# Editing a nanobody against the kinase BtrW

The target is the serine/threonine-protein kinase BtrW from Polaromonas vacuolata: MAAKQKSLFAYQLLSQLVNIDALRSAFSHWCESVAIPGNVIADLVLVLDELVTNIVEHAYQGNANGCIELIARVEHCCVILTLRDYAFAFNPCEVAAANIEESVETRSIGGLGLYFVREKTNSMSYQRVSVGEHQANQLEIRKCWAADAPLTA

The starting binder is a nanobody (VHH) of 126 residues: EVQLLESGGGLVQAGDSLRLSCAASGRTVGIVLVGWFRQAPGKEREFVAAINLIEDTTYYADSVKGRFTISRDNAKNTVYLQMNSLKPEDTAIYYCAAAKVFVEDNPGLPSGYDYWGQGTQVTVSS

The predicted pose of the binder on its target:
């Protein structure tokens, strides 16, 4: 077994905001167990909070029984998060563009979180994928750090 | 609470095939890993196969690679173990196990599973 393939985290939750606390706790614990730097953990927790909230509010829109799946992997000095839901097609990367028809003061309410996600991550991409007989929204993000970077609390 | 029920065991001849089922019931939301373990009389429980339900990634013990296949049916909350080319050394009680958090790269550790079935007997005669 190669050391680079040891660090996998898998979690599933229903589309209810109350379930985010348990996900956050399990994810943070895993991050610490695989020695992800504290500043990276803090950024990833904020990213995860924002992305899951977007899925619950914009993809599932009140359906409290929708499935949300998270896979996280460590590759060298990067964490790759894959977030999947089974709602109708919804690309969160395009929400900010859809809000441009509103006034400047109001148009970014739904899009502010995605600016923070892009600011805190190295990449973010969306795909509509087939999973068995179902169609799913899949969002993948990558966050990397330097191997000798100082730890920040 | 999660309940796991194995079925499909029995007595077969060497070279035969058998398909085990593990049906999950109760509070099954959040199960992300299902595995099969087996225990022969007088031996320790050993890993057979596992499946990560989010990625459909499968894992096999070396002793069963190429002969056994793990798969799932999402519609029925059921995981299957197809056992082909059975040998007398495959004789054991087979246990289904499940976990709601998969944080190990080695699904062969019993400590990584939260729920266990009662087992089903597989006997392979020569």
């Amino acid at each position: 077994m190669a050391a680079k393939q040891k660090s996998l985290f898998a979690y599933q939750l229903l589309s209810q905001l109350v379930n985010i606390d348990a996900l956050r706790s399990a994810f943070s614990h895993w991050c610490e167990s695989v020695a992800i730097p504290g500043n990276v953990i803090a950024d990833l927790v904020l990213v995860l909070d924002e992305l899951v909230t977007n899925i619950v509010e914009h993809a599932y829109q009140g359906n409290a029984n929708g499935c949300i799946e998270l896979i996280a992997r460590v590759e060298h000095c990067c964490v790759i998060l894959t977030l999947r839901d089974y709602a109708f097609a919804f690309n969160p990367c395009e929400v900010a563009a859809a809000n441009i028809e509103e006034s400047v003061e109001t148009r970014s309410i739904g899009g502010l979180g995605l600016y923070f996600v892009r600011e805190k991550t190295n990449s973010m991409s969306y795909q509509r994928v087939s999973v068995g007989e179902h169609q799913a929204n899949q969002l993948e993000i990558r966050k990397c750090w330097a191997a000798d970077a100082p730890l920040t609390a | 609470e999660v309940q796991l029920l194995e079925s499909g065991g029995g007595l077969v001849q060497a070279g035969d095939s058998l398909r085990l089922s593990c049906a999950a019931s109760g509070r099954t939301v959040g199960i992300v890993l299902v595995g099969w373990f087996r225990q022969a009389p007088g031996k320790e429980r050993e890993f057979v196969a596992a499946i990560n339900l989010i990625e459909d990634t499968t894992y096999y013990a070396d002793s069963v690679k190429g002969r056994f296949t793990i798969s799932r049916d999402n519609a029925k909350n059921t995981v299957y173990l197809q056992m082909n080319s059975l040998k007398p050394e495959d004789t054991a009680i087979y246990y289904c196990a499940a976990a709601k958090v998969f944080v190990e790269d080695n699904p062969g550790l019993p400590s990584g599973y939260d729920y266990w079935g009662q087992g089903t007997q597989v006997t392979v005669s020569s």

The site lies mainly on the target's β-strands. One stretch runs from Lys6 to Leu14, other strands contribute Glu69, Ile71 and Arg84, and a helix adds Trp30. All three binding loops of the nanobody take part. CDR1 rests on the target between Ala10 and Leu14, CDR2 covers Ile71 and its neighbours, and CDR3 runs alongside Gln5 to Tyr11 and reaches Trp30. Residues are numbered sequentially along each chain, without an antibody numbering scheme.

Each variant makes one edit to the template, meaning the best design so far. All structures and outcomes here come from computation and interface scoring, with nothing measured by experiment.

## CDR2 and the middle of CDR3

The first variant carries Glu55→Arg in CDR2, and the modelled interface deteriorates. In the template, Glu55 lies against the target's Ile71 and forms a salt bridge with its Arg73. The arginine variant cannot be placed reliably on the target, so its contacts are unknown. A long, positively charged side chain beside Arg73 would plausibly be repelled.

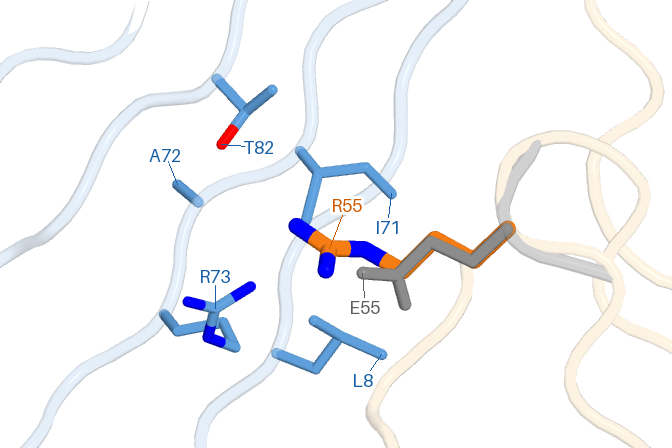
Glu55→Arg laid onto the template's pose, with the old side chain in gray, the new one in orange and target residues, including Ile71 and Arg73, in blue. In every panel, a dashed line is a polar contact in that particular model; some don't hold up in repeat predictions, and the text doesn't count them.

In CDR3, Val103→Met leaves the score essentially unchanged. Valine sits against two aromatic target residues, Phe9 and Trp30. Methionine keeps both contacts and extends to the target's His29. This patch seems to accept either hydrophobic side chain without rewarding the extra reach, and the template keeps valine.

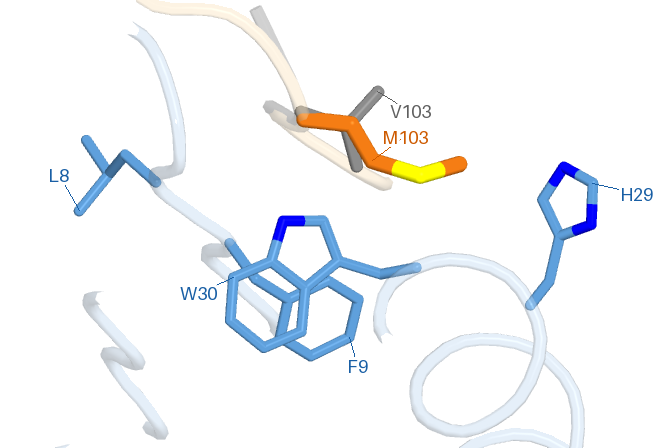
Val103→Met beside the target's Phe9, His29 and Trp30.

Next door, Phe102→Tyr is predicted neither to strengthen nor to weaken binding. The phenylalanine touches the target's Leu8 and Ala10, and its backbone forms a hydrogen bond with the backbone of Ala10. Tyrosine retains that bond and the Leu8 contact but no longer packs against Ala10. A bond between backbones does not use the side chain, which may be why so similar a ring is tolerated. The edit is not kept.

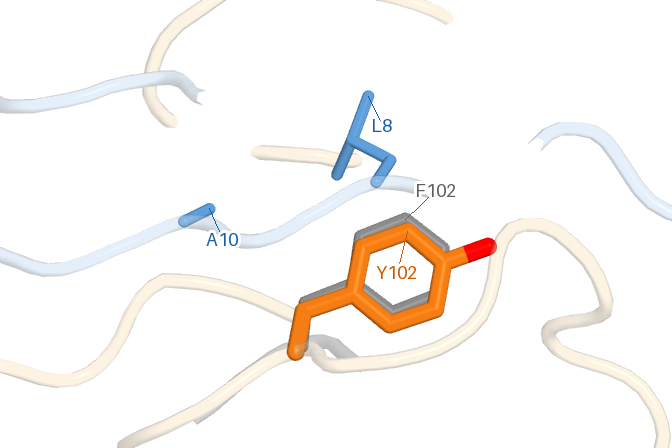
Phe102→Tyr with the target's Leu8 and Ala10.

Back in CDR2, Glu55→Asp is inferior to the template by the score. Glutamate reaches both Ile71 and Arg73 of the target, whereas the aspartate variant has no dependable binding geometry. Keeping the negative charge is evidently not enough. Aspartate is shorter by one methylene group, so it probably offers Ile71 less hydrocarbon surface and holds its charge in a less suitable place.

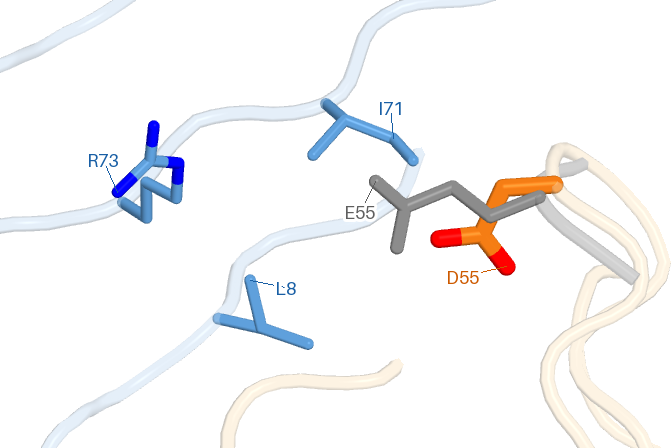
Glu55→Asp near the target's Leu8, Ile71 and Arg73.

The CDR3 edit Val103→Arg is predicted to weaken binding. Valine's contacts with the target's Phe9 and Trp30 give way to an uncertain arrangement of the two proteins. Since the longer methionine is tolerated here, length alone is unlikely to be the problem. A more likely cause is the cost of stripping water from a charged group to fit it into a hydrophobic patch.

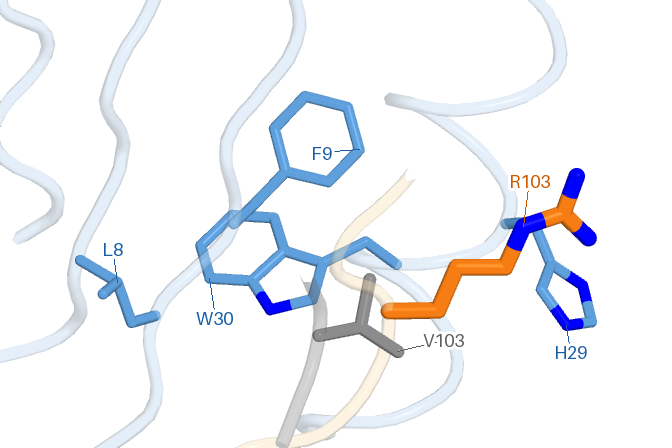
Val103→Arg with the target's Phe9, His29 and Trp30.

With Ile54→Trp in CDR2, the modelled interface deteriorates. Isoleucine fits against the target's Glu69 and Ile71, while its backbone forms a hydrogen bond with Arg84. No trustworthy placement emerges for the tryptophan variant. Both residues are hydrophobic, so the likely difficulty is shape, with the broad, rigid indole needing more room than this surface offers.

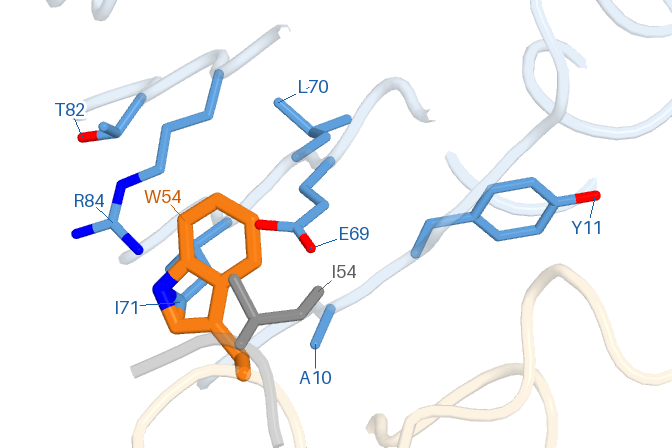
Ile54→Trp among the target's Tyr11, Glu69, Ile71 and Arg84.

At the same position, Ile54→Lys scores as inferior to the template. A lysine could in principle pair with the target's Glu69, but the model settles on no convincing complex that would show this. The edit also removes the branched hydrocarbon that covers the target's Ile71, which suggests that nonpolar packing matters more here than a possible charge pair. The starting design remains the template.

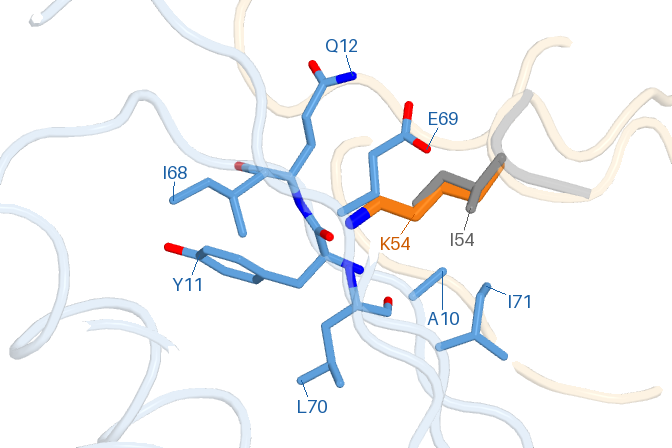
Ile54→Lys laid onto the template's pose, near the target's Tyr11, Glu69 and Ile71.

## Along the target's strands

In CDR3, Glu104→Leu makes no appreciable difference to the score. In this template the glutamate only grazes the target's Lys6 and Leu8. Leucine makes firmer contact with Lys6, but nonpolar packing against a flexible, charged side chain may be worth little. Glutamate stays.

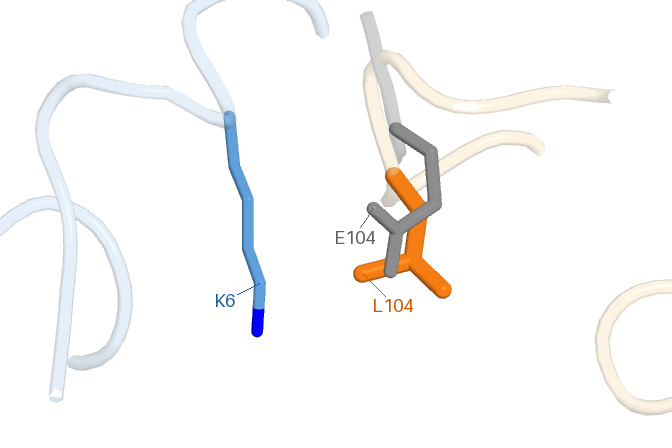
Glu104→Leu next to the target's Lys6.

The CDR1 edit Gly30→Ser comes out level with the template. The glycine backbone forms a hydrogen bond with the target's Gln12. Serine only brushes that residue, but the backbone of the binder's Val29 now bonds to it instead. One hydrogen bond appears to stand in for the other, and the edit is not carried forward.

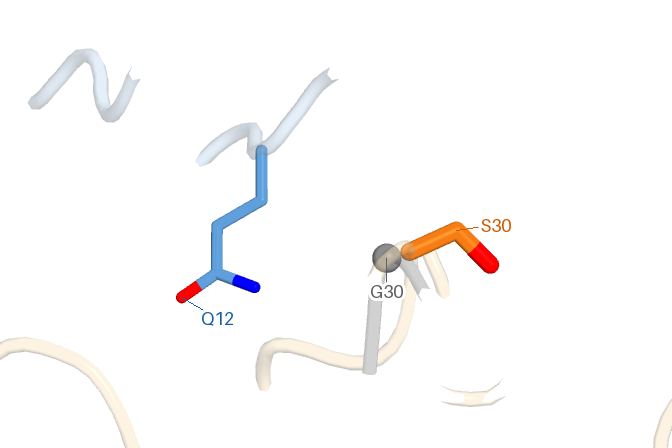
Gly30→Ser beside the target's Gln12.

With Glu55→Leu in CDR2, the modelled interface improves greatly. Leucine keeps the contact with the target's Ile71 and gives up the salt bridge to Arg73. Elsewhere, the binder's Val32 loses its contact with the target's Ala10. The contacts alone therefore do not explain the gain, but chemistry offers an inference. Exposed salt bridges often contribute little because water competes for both partners, whereas leucine can cover Ile71 without bringing a charge next to it. This reading also fits the poorer results for arginine and aspartate. The Leu55 variant becomes the template.

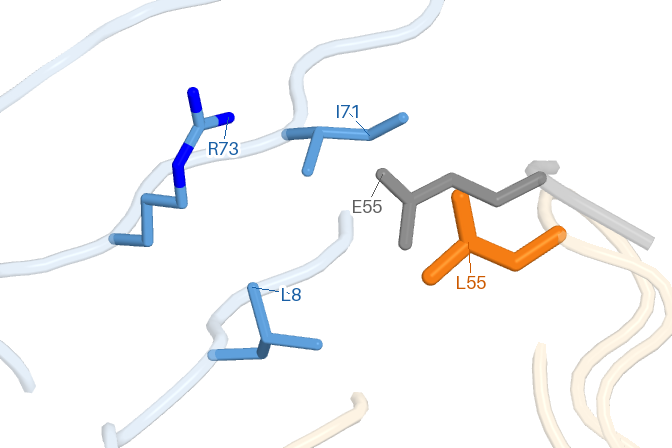
Glu55→Leu with the target's Leu8, Ile71 and Arg73.

## CDR3 near the target's N-terminus

Made on the Leu55 template, Asp105→Glu is superior by the score. The aspartate by now makes only glancing contact with the target's Gln5, and the glutamate has no consistent partner on the target at all. The edit keeps the charge and adds a methylene group, but the contacts do not reveal why that helps. It is carried forward, so the template now holds Leu55 and Glu105.

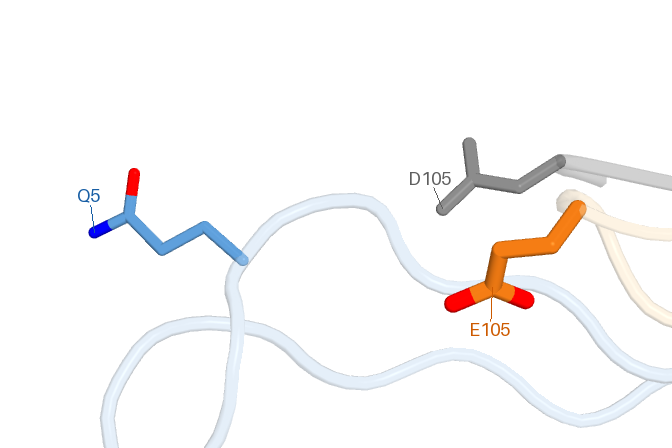
Asp105→Glu near the target's Gln5.

One position earlier, Glu104→Tyr is predicted to weaken binding sharply. In the current template, Glu104 is more closely engaged than it is in the starting design: it lies against the target's Leu8, and their backbones share a hydrogen bond. With tyrosine, the binder's position becomes uncertain. A bulky ring may keep the loop from approaching the strand closely enough for that pairing.

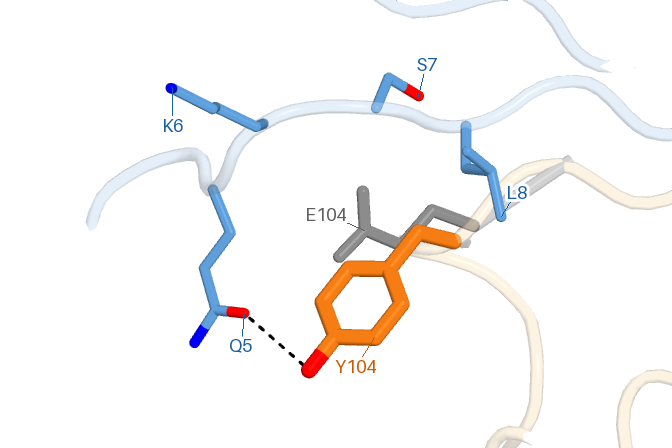
Glu104→Tyr alongside the target's Gln5, Lys6, Ser7 and Leu8.

With Glu104→Phe, the modelled interface deteriorates severely. Again no reliable complex replaces the one in which glutamate pairs with the target's Leu8. Phenylalanine lacks tyrosine's hydroxyl, so the aromatic ring they share is the likelier culprit. Leucine removes the same charge without penalty, but it does so on the starting template, where this position is barely engaged. A role for the charge in the current template thus remains possible, and Glu104 is retained.

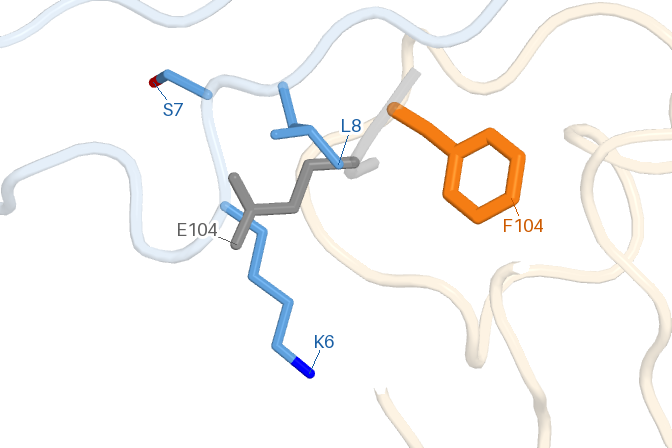
Glu104→Phe alongside the target's Lys6, Ser7 and Leu8.

## CDR2 near the target's Ala10

The Ile54→Val variant is inferior by the score. In this template, isoleucine spans the target's Ala10 and Tyr11 on one strand and Glu69 and Ile71 on another. Valine, one carbon smaller, keeps the second pair and loses the first. Taken with the tryptophan and lysine results, this suggests that position 54 needs a nonpolar side chain of closely matched size. Isoleucine stays.

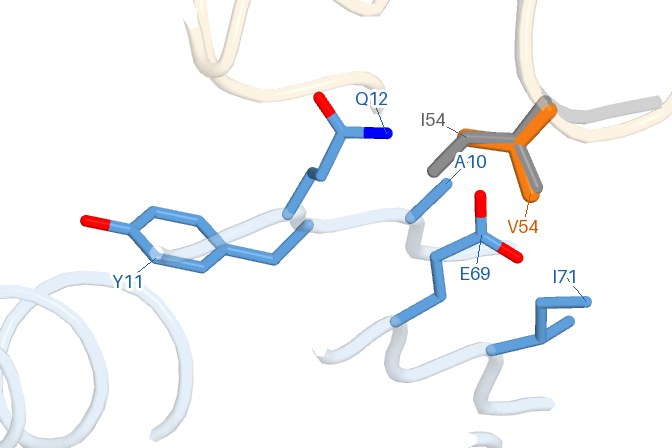
Ile54→Val with the target's Ala10, Tyr11, Glu69 and Ile71.

Nearby, Asn52→Tyr brings a large predicted weakening of binding. The asparagine only just reaches the target's Ala10, and the tyrosine variant finds no well-defined seat on the target. Light contact does not necessarily mean there is space to fill. The ring may crowd the interface, or asparagine may help hold CDR2 in shape, and the template keeps it.

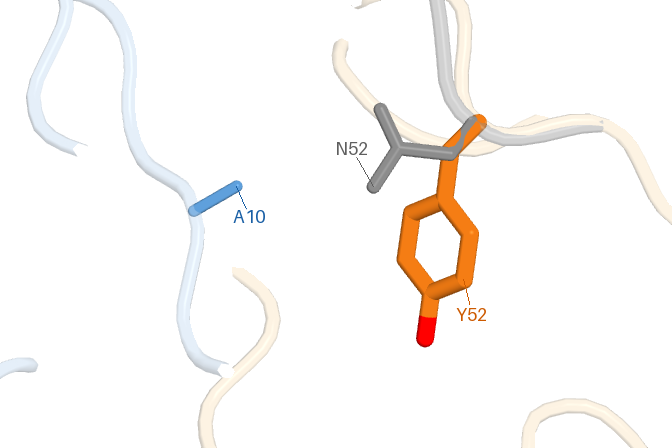
Asn52→Tyr laid onto the template's pose, beside the target's Ala10.

## The flanks of CDR1 and CDR3

In CDR1, Val34→Met leaves the modelled interface about as it is. Neither valine nor methionine makes lasting contact with the target. The nanobody appears to accommodate the longer hydrophobic side chain without consequence for its binding surface, and the edit is not adopted.

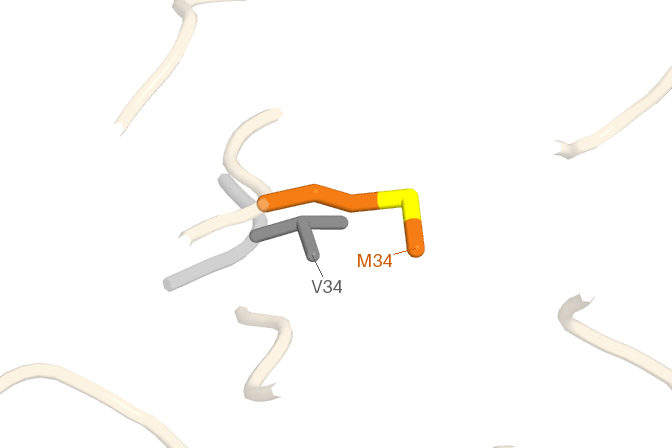
Val34→Met, with no target residue close enough to be drawn.

In CDR3, Pro107→Leu is predicted to strengthen binding. Neither residue holds a steady contact with the target, but the binder's Glu105 gains a hydrogen bond to the target's Ser7. Proline's ring restricts the backbone, so replacing it may let the loop adjust and bring Glu105 within reach. Because only leucine is tried here, the effect of removing proline cannot be separated from that of adding leucine. This variant becomes the template.

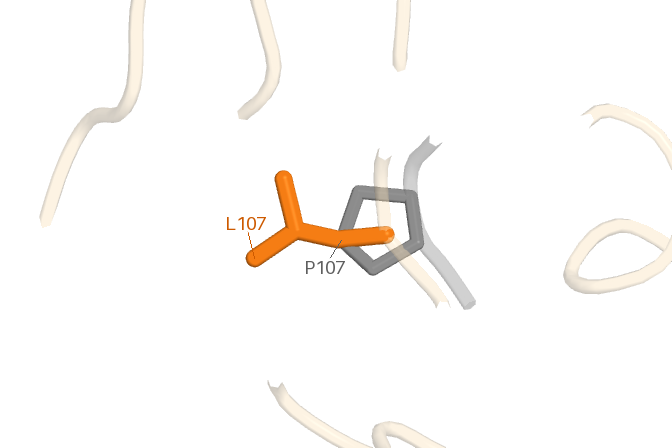
Pro107→Leu, with no target residue near enough to be shown.

## The whole interface

The best design overall carries Glu55→Leu, Asp105→Glu and Pro107→Leu. It is far superior to the starting nanobody by the score, and its interface is predicted with confidence.

Its sequence is: EVQLLESGGGLVQAGDSLRLSCAASGRTVGIVLVGWFRQAPGKEREFVAAINLILDTTYYADSVKGRFTISRDNAKNTVYLQMNSLKPEDTAIYYCAAAKVFVEENLGLPSGYDYWGQGTQVTVSS

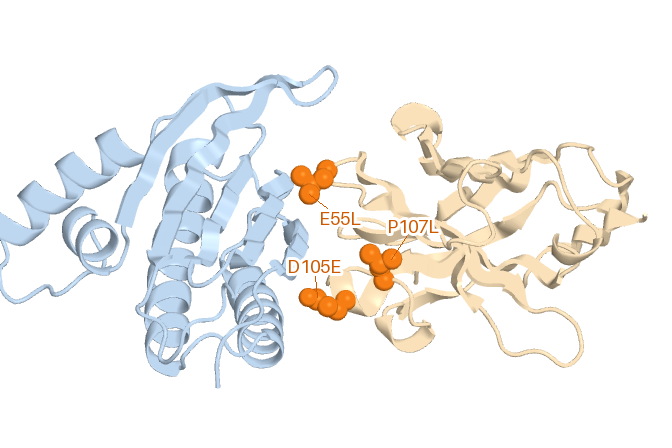
The final complex, with the target in pale blue, the binder in pale orange and the side chains that differ from the start as orange spheres.

Against BtrW, the predictions favor medium-sized aliphatic side chains in CDR2, over the target's Ile71. The binder's Ile54 bridges from there to Ala10 and Tyr11, and Leu55 also reaches the target's Leu8 in the final model. Leucine at 55 is preferred even at the price of a salt bridge.

They also favor a CDR3 that pairs with the target's N-terminal strand, through backbone hydrogen bonds from Phe102 to Ala10 and from Glu104 to Leu8. Either phenylalanine or tyrosine serves at 102. The binder's Val101 rests on the target's Phe9, Tyr11 and Ala26, and position 103 suits a nonpolar residue facing Trp30. Glutamate at 105, with leucine replacing proline at 107, adds a hydrogen bond to the target's Ser7. CDR1 completes the surface, with Val29 against the target's Leu14, the Gly30 backbone bonded to Gln12, and Val32 against Tyr11 and Gln12.

In the binder, the predictions argue against arginine or aspartate at 55, arginine at 103, and a much larger, a smaller or a positively charged residue at 54. They count most heavily against aromatic rings at 104 and tyrosine at 52.